# Fitting a helical minibinder to a TetR-like domain

The target, a TetR-like C-terminal domain-containing protein from *Levilactobacillus brevis*, presents a largely helical surface on which aromatic and aliphatic side chains lie among charged ones. The chemical problem is to cover the nonpolar groups without burying charges that have no partner. All structures and binding effects here are computed, and none comes from an experiment.

Target sequence: MALTLENWRPAVIQLLERIADNSKIFLNAYPYDDGVWRQSTNEFVAARLSILLHAMPEYRYLKEDVIETSAEFIAAGALGIINKWANDNFTASPRTVLDQITTANRLFNGILDRWKLS

Starting binder, 90 residues: MKKEEAKEVKKEIKEVGNEIAQKPFKKLIKLAKKDDEALALLDEKGFDVKLVEQIGMIAPLDDLKKIKKILKELKEYKKEIEEFIEKKEN

The predicted pose of the binder on its target:
Amino acid sequence: MALTLENWRPAVIQLLERIADNSKIFLNAYPYDDGVWRQSTNEFVAARLSILLHAMPEYRYLKEDVIETSAEFIAAGALGIINKWANDNFTASPRTVLDQITTANRLFNGILDRWKLS
Amino acid sequence: MKKEEAKEVKKEIKEVGNEIAQKPFKKLIKLAKKDDEALALLDEKGFDVKLVEQIGMIAPLDDLKKIKKILKELKEYKKEIEEFIEKKEN
């Protein structure tokens, strides 16, 4: 399933399901990682988010460095939540994890909007 | 003996994975910003490559046949991505 503005929730849930279905792989692989895999994963998620942001009418006029930095921030946050989920032995459902990611992003955006008014 | 061979194949799995991550994957990301076919390939292959690499790294050392199959699959992914990029650049 290609990740688009119209199907991003189902696509992310499907990805989280793949991670949970392979939970022993993710739990056991971490000690062997020399950082290249983690960096490559972060770069992939950030790049994919940057492409989505460039496609959105409300964000596509932003400077490229702003979009890239914002995508990196969101990707790092999402991966942090996914890593916590893995450390909790994938107990929560994929939908719960996605809701945690989107809730954190909505709260952050709300905080930024209040700061702009200050 | 076979444990030593399995260790060498796992080292190669990591090396091929790093090769993909360092150059072909970054080129595909750059193309995906302006090419819908490249974006579709990135979405299809982005996690498959990483998953296959991870399976190979944690596979038991006594499963040499599986480890060699994983290396073959990873090399096929690399070839597919590189051929796509070359096609788009020409």
């Amino acid at each position: 399933m290609a990740l688009t503005l119209e199907n991003w929730r189902p696509a992310v849930i499907q990805l989280l399901e793949r991670i949970a279905d392979n939970s022993k792989i993710f739990l056991n692989a971490y000690p062997y990682d020399d950082g290249v895999w983690r960096q490559s994963t972060n770069e992939f998620v950030a790049a994919r988010l940057s492409i989505l942001l460039h496609a959105m009418p409300e964000y596509r006029y932003l400077k490229e460095d702003v979009i890239e930095t914002s995508a990196e921030f969101i990707a790092a946050g999402a991966l942090g939540i996914i890593n916590k989920w893995a450390n909790d032995n994938f107990t929560a459902s994929p939908r719960t994890v996605l809701d945690q990611i989107t809730t954190a992003n909505r709260l952050f955006n709300g905080i930024l909007d209040r700061w702009k008014l200050s | 003996m076979k444990k030593e061979e399995a260790k060498e194949v796992k080292k190669e799995i990591k090396e091929v994975g790093n090769e993909i991550a360092q150059k072909p994957f970054k080129k595909l990301i750059k193309l995906a910003k302006k090419d819908d076919e490249a974006l579709a390939l990135l979405d299809e292959k982005g996690f498959d490559v990483k998953l296959v690499e991870q399976i190979g790294m944690i596979a038991p050392l006594d499963d040499l046949k599986k480890i060699k199959k994983i290396l073959k699959e990873l090399k096929e992914y690399k070839k597919e991505i590189e051929e796509f990029i070359e096609k788009k650049e020409n």

Each mutant is made from, and compared with, the best design so far. Edited residues always belong to the binder.

## 1. Gln54→Met and Ile55→Leu

Both positions lie in helix 2, and their original contacts are unknown because the starting design cannot be placed reliably. The mutant is predicted to bind better, and both edits are kept. Met54 lies against target Ile25, Phe26, Ala29 and Trp37, and Leu55 against Ile25. Nonpolar side chains plausibly suit this greasy patch, though the credit cannot be divided.

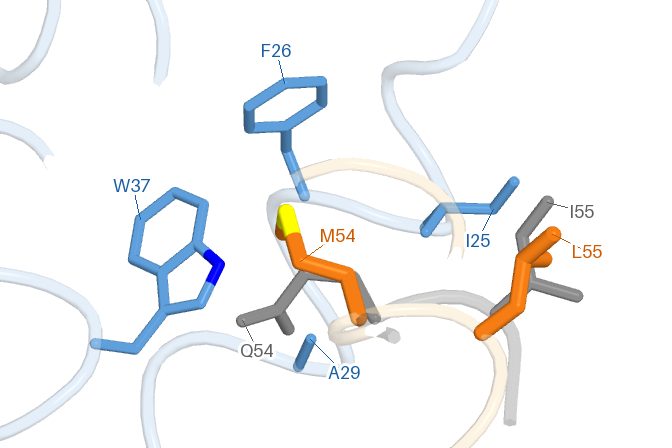
Gln54→Met and Ile55→Leu near target Ile25, Phe26, Ala29 and Trp37, with old side chains gray, new ones orange and target residues blue. These views use one predicted model apiece and draw its polar contacts as dashes; the text counts only contacts that most of the models share.

## 2. Gly46→Val and Met57→Asn

In helix 2, Gly46 grazes target Phe44, and Met57 rests on target Ala29 and Trp37. Predicted affinity is lower, and the binder's position becomes uncertain. Asparagine may suit the nonpolar patch poorly, or branched valine may strain the helix.

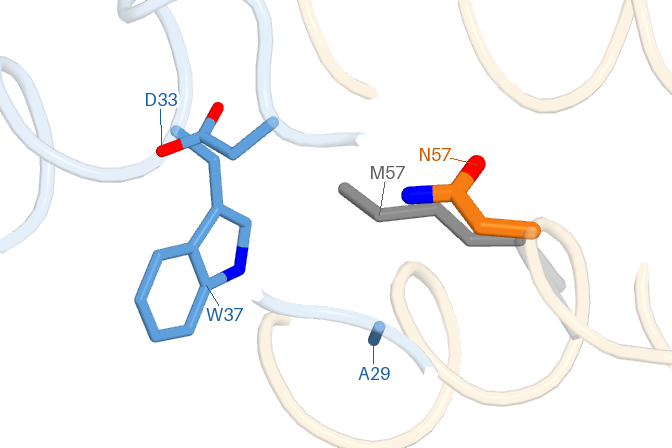
Met57→Asn near target Ala29, Asp33 and Trp37.

## 3. Ala32→Pro

Ala32, in helix 1, only brushes target Ile51. This mutant is predicted to bind far worse, with no dependable docking. Proline lacks the amide hydrogen a helix needs, so backbone distortion is the likely cause.

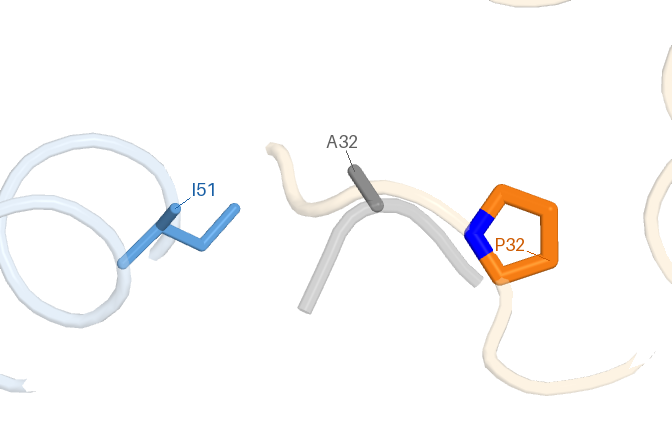
Ala32→Pro near target Ile51, overlaid on the earlier design's pose.

## 4. Leu42→Tyr and Lys50→Thr

In helix 2, Leu42 contacts target Phe44, while Lys50 lies on target Trp37 and makes a backbone hydrogen bond to it, plus a hydrogen bond to Ser40. Predicted affinity falls sharply, and no clear arrangement emerges. Tyrosine may be too large, or threonine too short to cover the tryptophan.

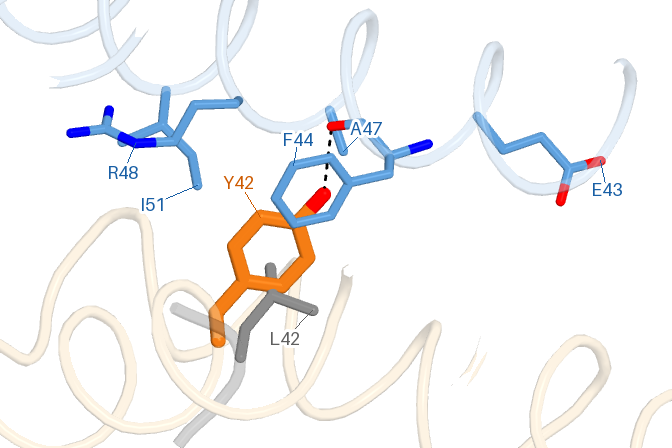
Leu42→Tyr near target Phe44, Arg48 and Ile51.

## 5. Asp43→Ala and Phe47→Met

Asp43 in helix 2 forms a salt bridge with target Arg48, touches Ala2 and hydrogen-bonds to the Leu3 backbone. Phe47, a turn along, meets target Leu15, Arg18, Ile19 and Phe26. The pair is predicted to bind much worse and has no reliable placement. Losing a charge pair and a ring together may be too much.

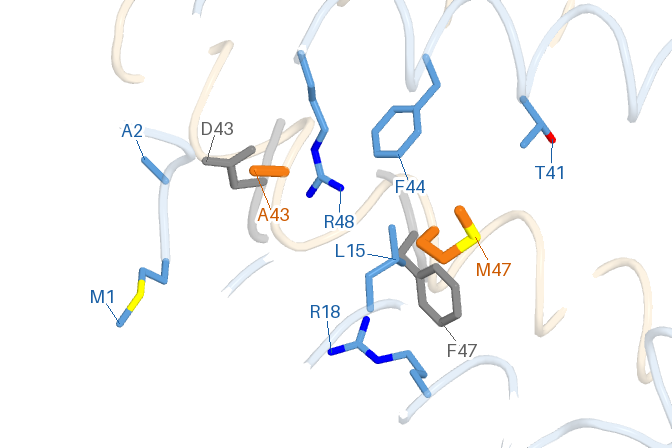
Asp43→Ala and Phe47→Met near target Leu15, Arg18, Phe44 and Arg48.

## 6. Lys26→Glu and Leu55→Val

Lys26 in helix 1 skims target Glu43, and Leu55 sits on target Ile25. Predicted affinity is lower. Glu26 has no lasting contact, Val55 still reaches Ile25, and binder Phe47 trades target Arg18, Ile19 and Phe26 for Phe44. Repulsion from Glu43 or the shorter valine could explain the shift.

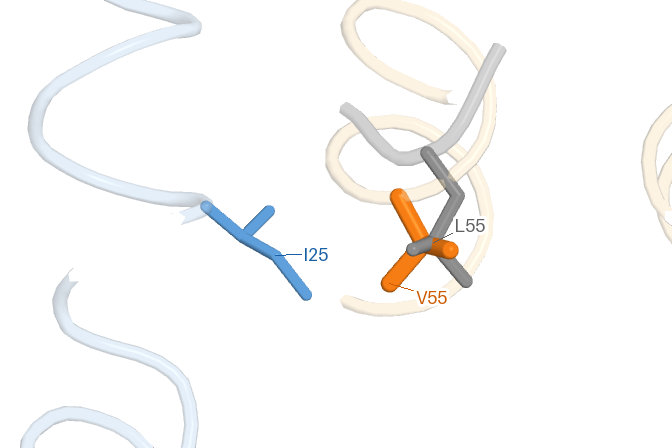
Leu55→Val beside target Ile25.

## 7. Met54→Gly

Met54 covers target Ile25, Phe26, Ala29 and Trp37. Without its side chain, the binder is predicted to bind about as well, and methionine stays. Gly54 only grazes the patch, but binder Leu51 picks up target Phe26, perhaps compensating. Met54 thus seems dispensable despite its broad contact.

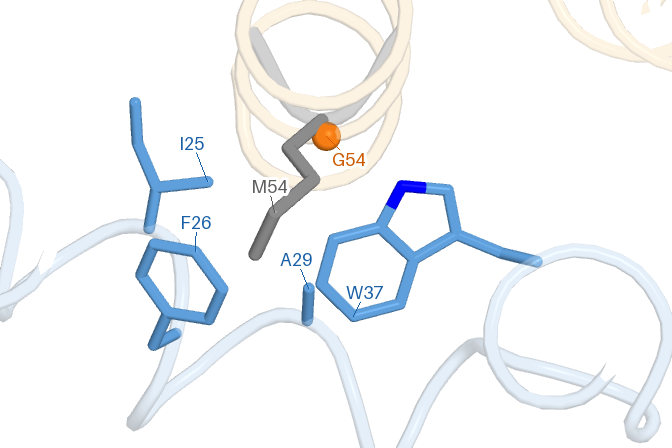
Met54→Gly near target Ile25, Phe26, Ala29 and Trp37.

## 8. Lys50→His and Glu53→Val

Both helix 2 residues lie against target Trp37 and hydrogen-bond to it, and Lys50 also bonds to target Ser40. Predicted affinity is higher, so both edits are carried forward.

His50 and Val53 keep the packing on Trp37 without those hydrogen bonds. Helix 1 gains contacts: binder Lys14 and Asn18 with target Asp34, and Gly17 with target Trp37. A salt bridge from binder Lys33 to target Glu64 is among the losses. Less charge around the indole ring may be what helps.

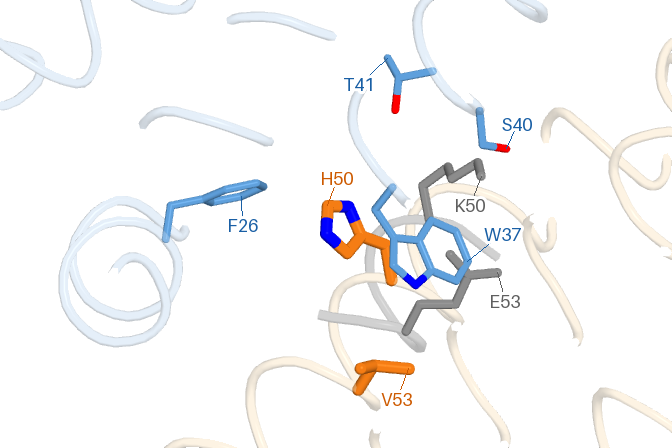
Lys50→His and Glu53→Val near target Phe26, Trp37, Ser40 and Thr41.

## 9. Leu39→Ile and Asp48→Pro

In helix 2, Leu39 touches target Ala2, Arg48 and Ile51, and Asp48 pairs with target Arg18. The mutant is predicted to bind far worse. Ile39 retains only Ile51, and Pro48 makes no persistent contact. Proline removes a salt bridge and may bend the helix, although isoleucine could share the blame.

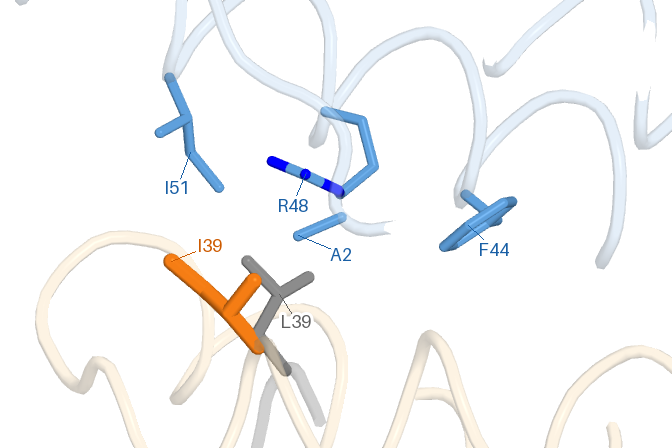
Leu39→Ile near target Ala2, Phe44, Arg48 and Ile51.

## 10. Ala21→Ser

Ala21 in helix 1 sits against target Trp37. One added hydroxyl makes predicted affinity much lower and leaves the docking unresolved. The spot probably offers that group neither room nor a hydrogen-bond partner.

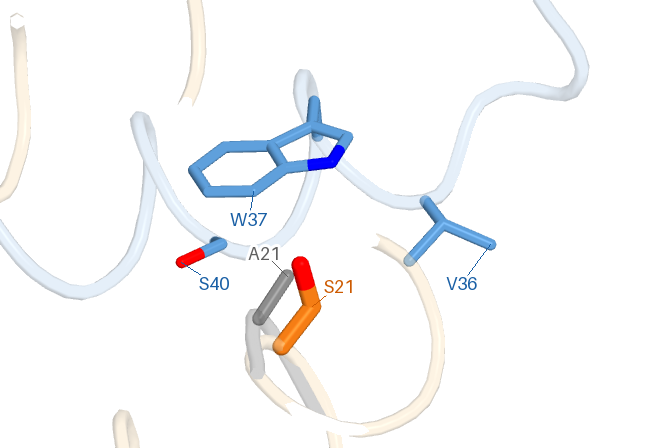
Ala21→Ser near target Val36, Trp37 and Ser40, overlaid on the earlier design's pose.

## 11. Phe47→Leu

Phe47 now contacts target Arg18, Ile19 and Phe26. Predicted affinity is essentially unchanged, and phenylalanine is retained. Leu47 keeps Arg18 and Phe26, while binder Leu51 gains target Phe26 and binder Ile58 gains target Tyr32. An aromatic ring appears optional here.

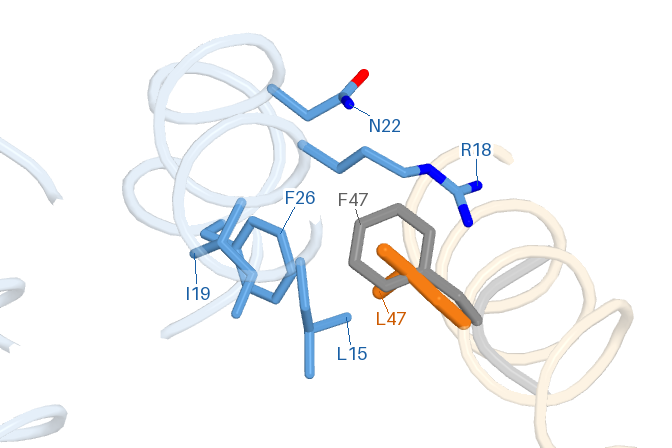
Phe47→Leu near target Arg18, Ile19 and Phe26.

## 12. Ile29→Met and Leu51→Arg

Ile29 in helix 1 rests on target Glu43 and Phe44, and Leu51 in helix 2 on target Asn22 and Ile25. The mutant is predicted to bind about equally and is set aside. Both replacements keep those contacts, and Met29 adds target Ala47. Arginine's aliphatic stem may stand in for leucine.

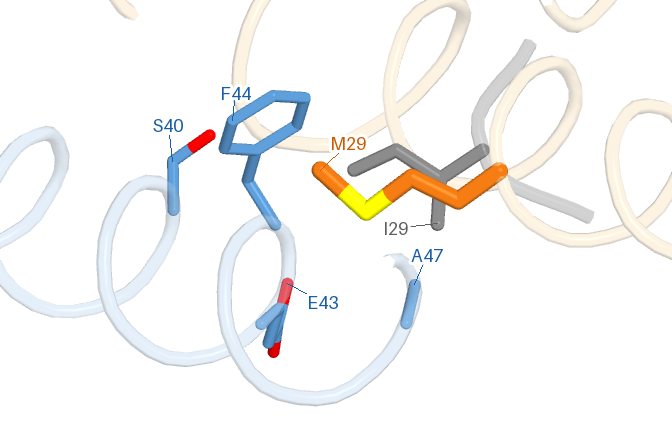
Ile29→Met near target Glu43, Phe44 and Ala47.

## 13. Asp43→Ser and Leu51→Met

Asp43 pairs with target Arg48, and Leu51 meets target Asn22 and Ile25. Predicted affinity hardly moves, so neither edit is adopted. Ser43 makes only glancing contacts, while Met51 extends to target Phe26. Either the salt bridge matters little or the extra packing offsets its loss.

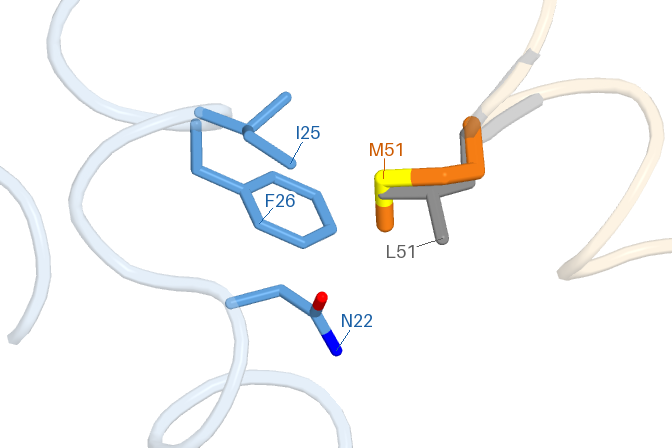
Leu51→Met near target Asn22, Ile25 and Phe26.

## 14. Ala32→Phe and Leu51→Tyr

Ala32 lies at the fringe of target Ile51, and binder Leu51 against target Asn22 and Ile25. With two new rings, the design is predicted to bind far worse and finds no settled position. Either ring could crowd the interface.

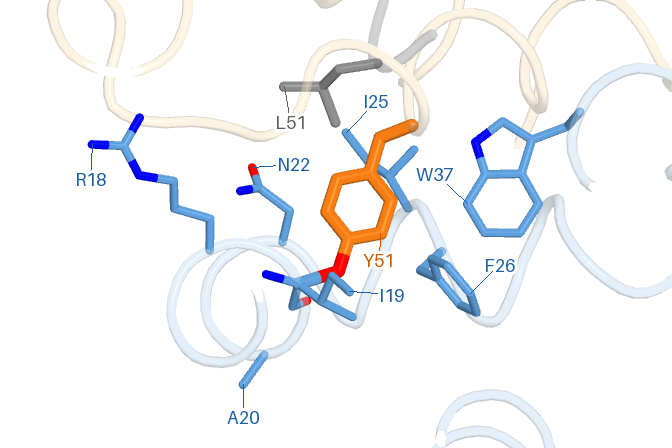
Leu51→Tyr near target Asn22, Ile25 and Phe26.

## 15. Gln22→Glu and Phe25→Ser

In helix 1, Gln22 contacts target Val36, and Phe25 contacts target Trp37. Predicted affinity drops steeply, and the complex is poorly defined. Serine probably leaves the tryptophan uncovered, while glutamate puts a charge beside nonpolar valine.

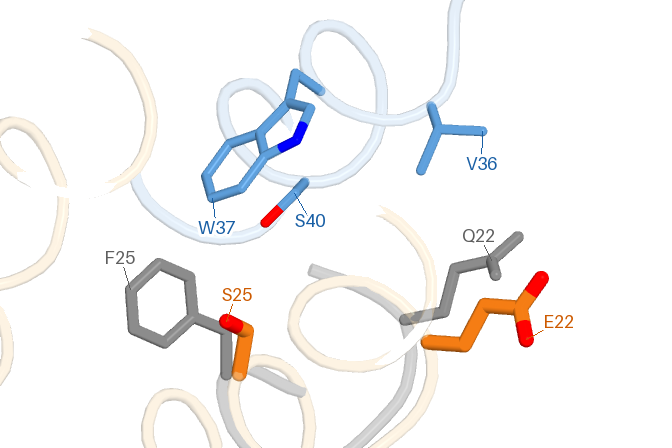
Gln22→Glu and Phe25→Ser near target Val36, Trp37 and Ser40, overlaid on the earlier design's pose.

## 16. Asn18→Gly and Leu51→Phe

Asn18 in helix 1 hydrogen-bonds to target Asp34 and touches Val36, while Leu51 lies on target Asn22 and Ile25. The mutant is predicted to bind much worse, and its placement is doubtful. Glycine removes a hydrogen bond and may loosen the helix. Position 51 may also prefer flexible chains to rings, though no ring is tested there alone.

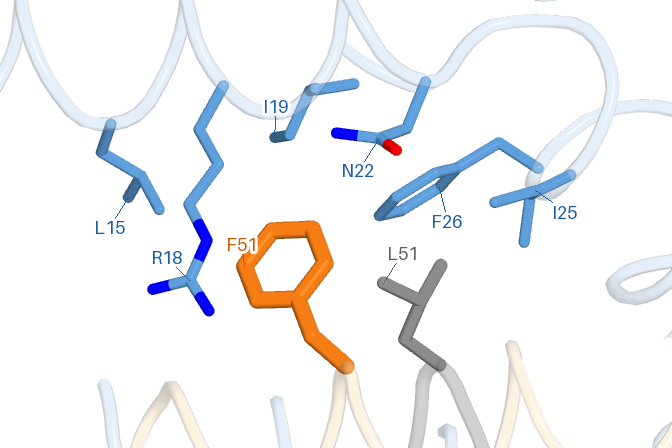
Leu51→Phe near target Asn22, Ile25 and Phe26.

## 17. Lys14→Asn

Lys14 in helix 1 forms a salt bridge with target Asp34 and a hydrogen bond to the target Tyr32 backbone. Predicted affinity is far lower. Asn14 holds no stable contact, binder Asn18 loses its bond to Asp34, and binder Gly17 and Phe25 lose Trp37. Lysine's reach and charge seem to anchor this stretch of helix.

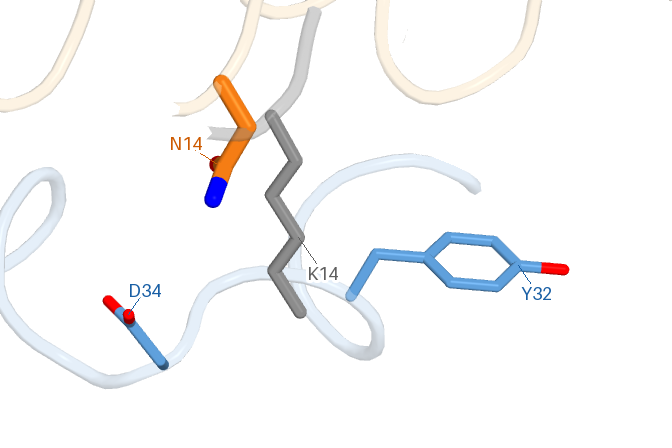
Lys14→Asn near target Tyr32 and Asp34.

## 18. Gly17→Ile

Gly17 in helix 1 makes a backbone hydrogen bond to target Trp37. The isoleucine mutant is predicted to bind far worse and cannot be docked with confidence. A bulky side chain probably blocks the close approach that bond requires.

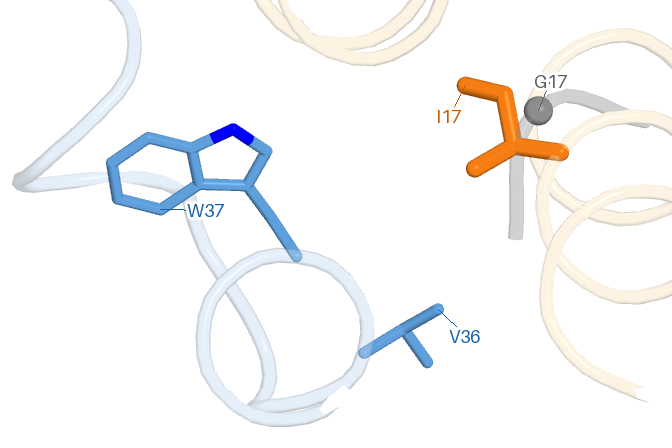
Gly17→Ile near target Val36 and Trp37.

## 19. Gly46→Phe

Gly46 in helix 2 now has no consistent contact with the target. Phenylalanine here is predicted to bind better and is kept. Its ring meets target Trp37, Ser40, Thr41 and Phe44, apparently filling a vacant space between two aromatics. The valine tried earlier is shorter and came with a second edit, so the results need not conflict.

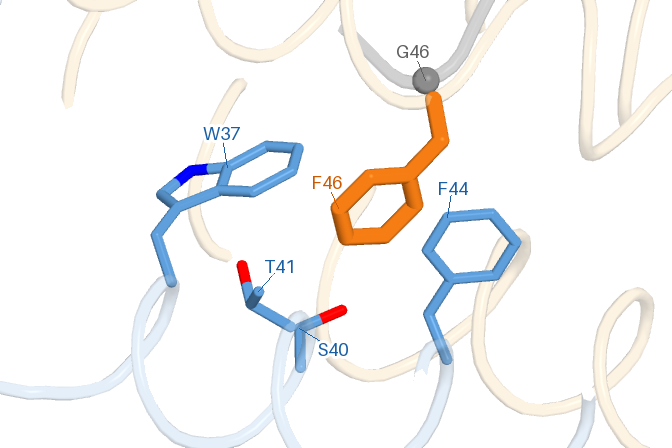
Gly46→Phe near target Trp37, Ser40, Thr41 and Phe44.

## What this target wants

The best design overall is mutant 19, carrying Gly46→Phe, Lys50→His, Glu53→Val, Gln54→Met and Ile55→Leu. It is predicted to bind far better than the start, with a confidently modelled interface.

Final sequence: MKKEEAKEVKKEIKEVGNEIAQKPFKKLIKLAKKDDEALALLDEKFFDVHLVVMLGMIAPLDDLKKIKKILKELKEYKKEIEEFIEKKEN

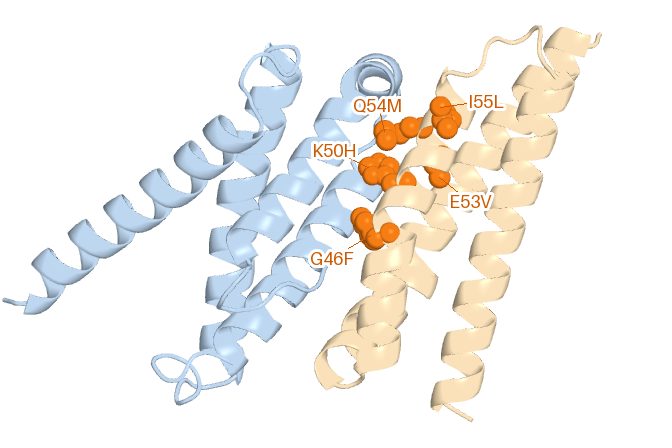
The final complex, with the target pale blue, the binder pale orange and side chains that differ from the start as orange spheres.

The predictions favor enclosing target Trp37 with both helices. Helix 1 needs small residues at the closest approach, Gly17 and Ala21, with Phe25 alongside. Helix 2 supplies a ring at 46 and the largely uncharged Val49, His50 and Val53.

Beside this core, the predictions favor a long positive side chain at binder position 14 for target Asp34, supported by Asn18. Binder Leu51, Met54, Leu55, Met57 and Ile58 cover the target's stretch from Asn22 to Tyr32, and Leu39 and Leu42 meet target Ile51 and Phe44. Binder Asp43 and Asp48 pair with target Arg48 and Arg18. There is some latitude at binder positions 29, 43, 47, 51 and 54.

The clearest things to avoid are bulk at 17, a hydroxyl at 21, a short neutral residue at 14 and proline within a helix. Rings at 32, 42 or 51 and loss of Phe25 also look unfavorable, but that evidence comes only from paired edits.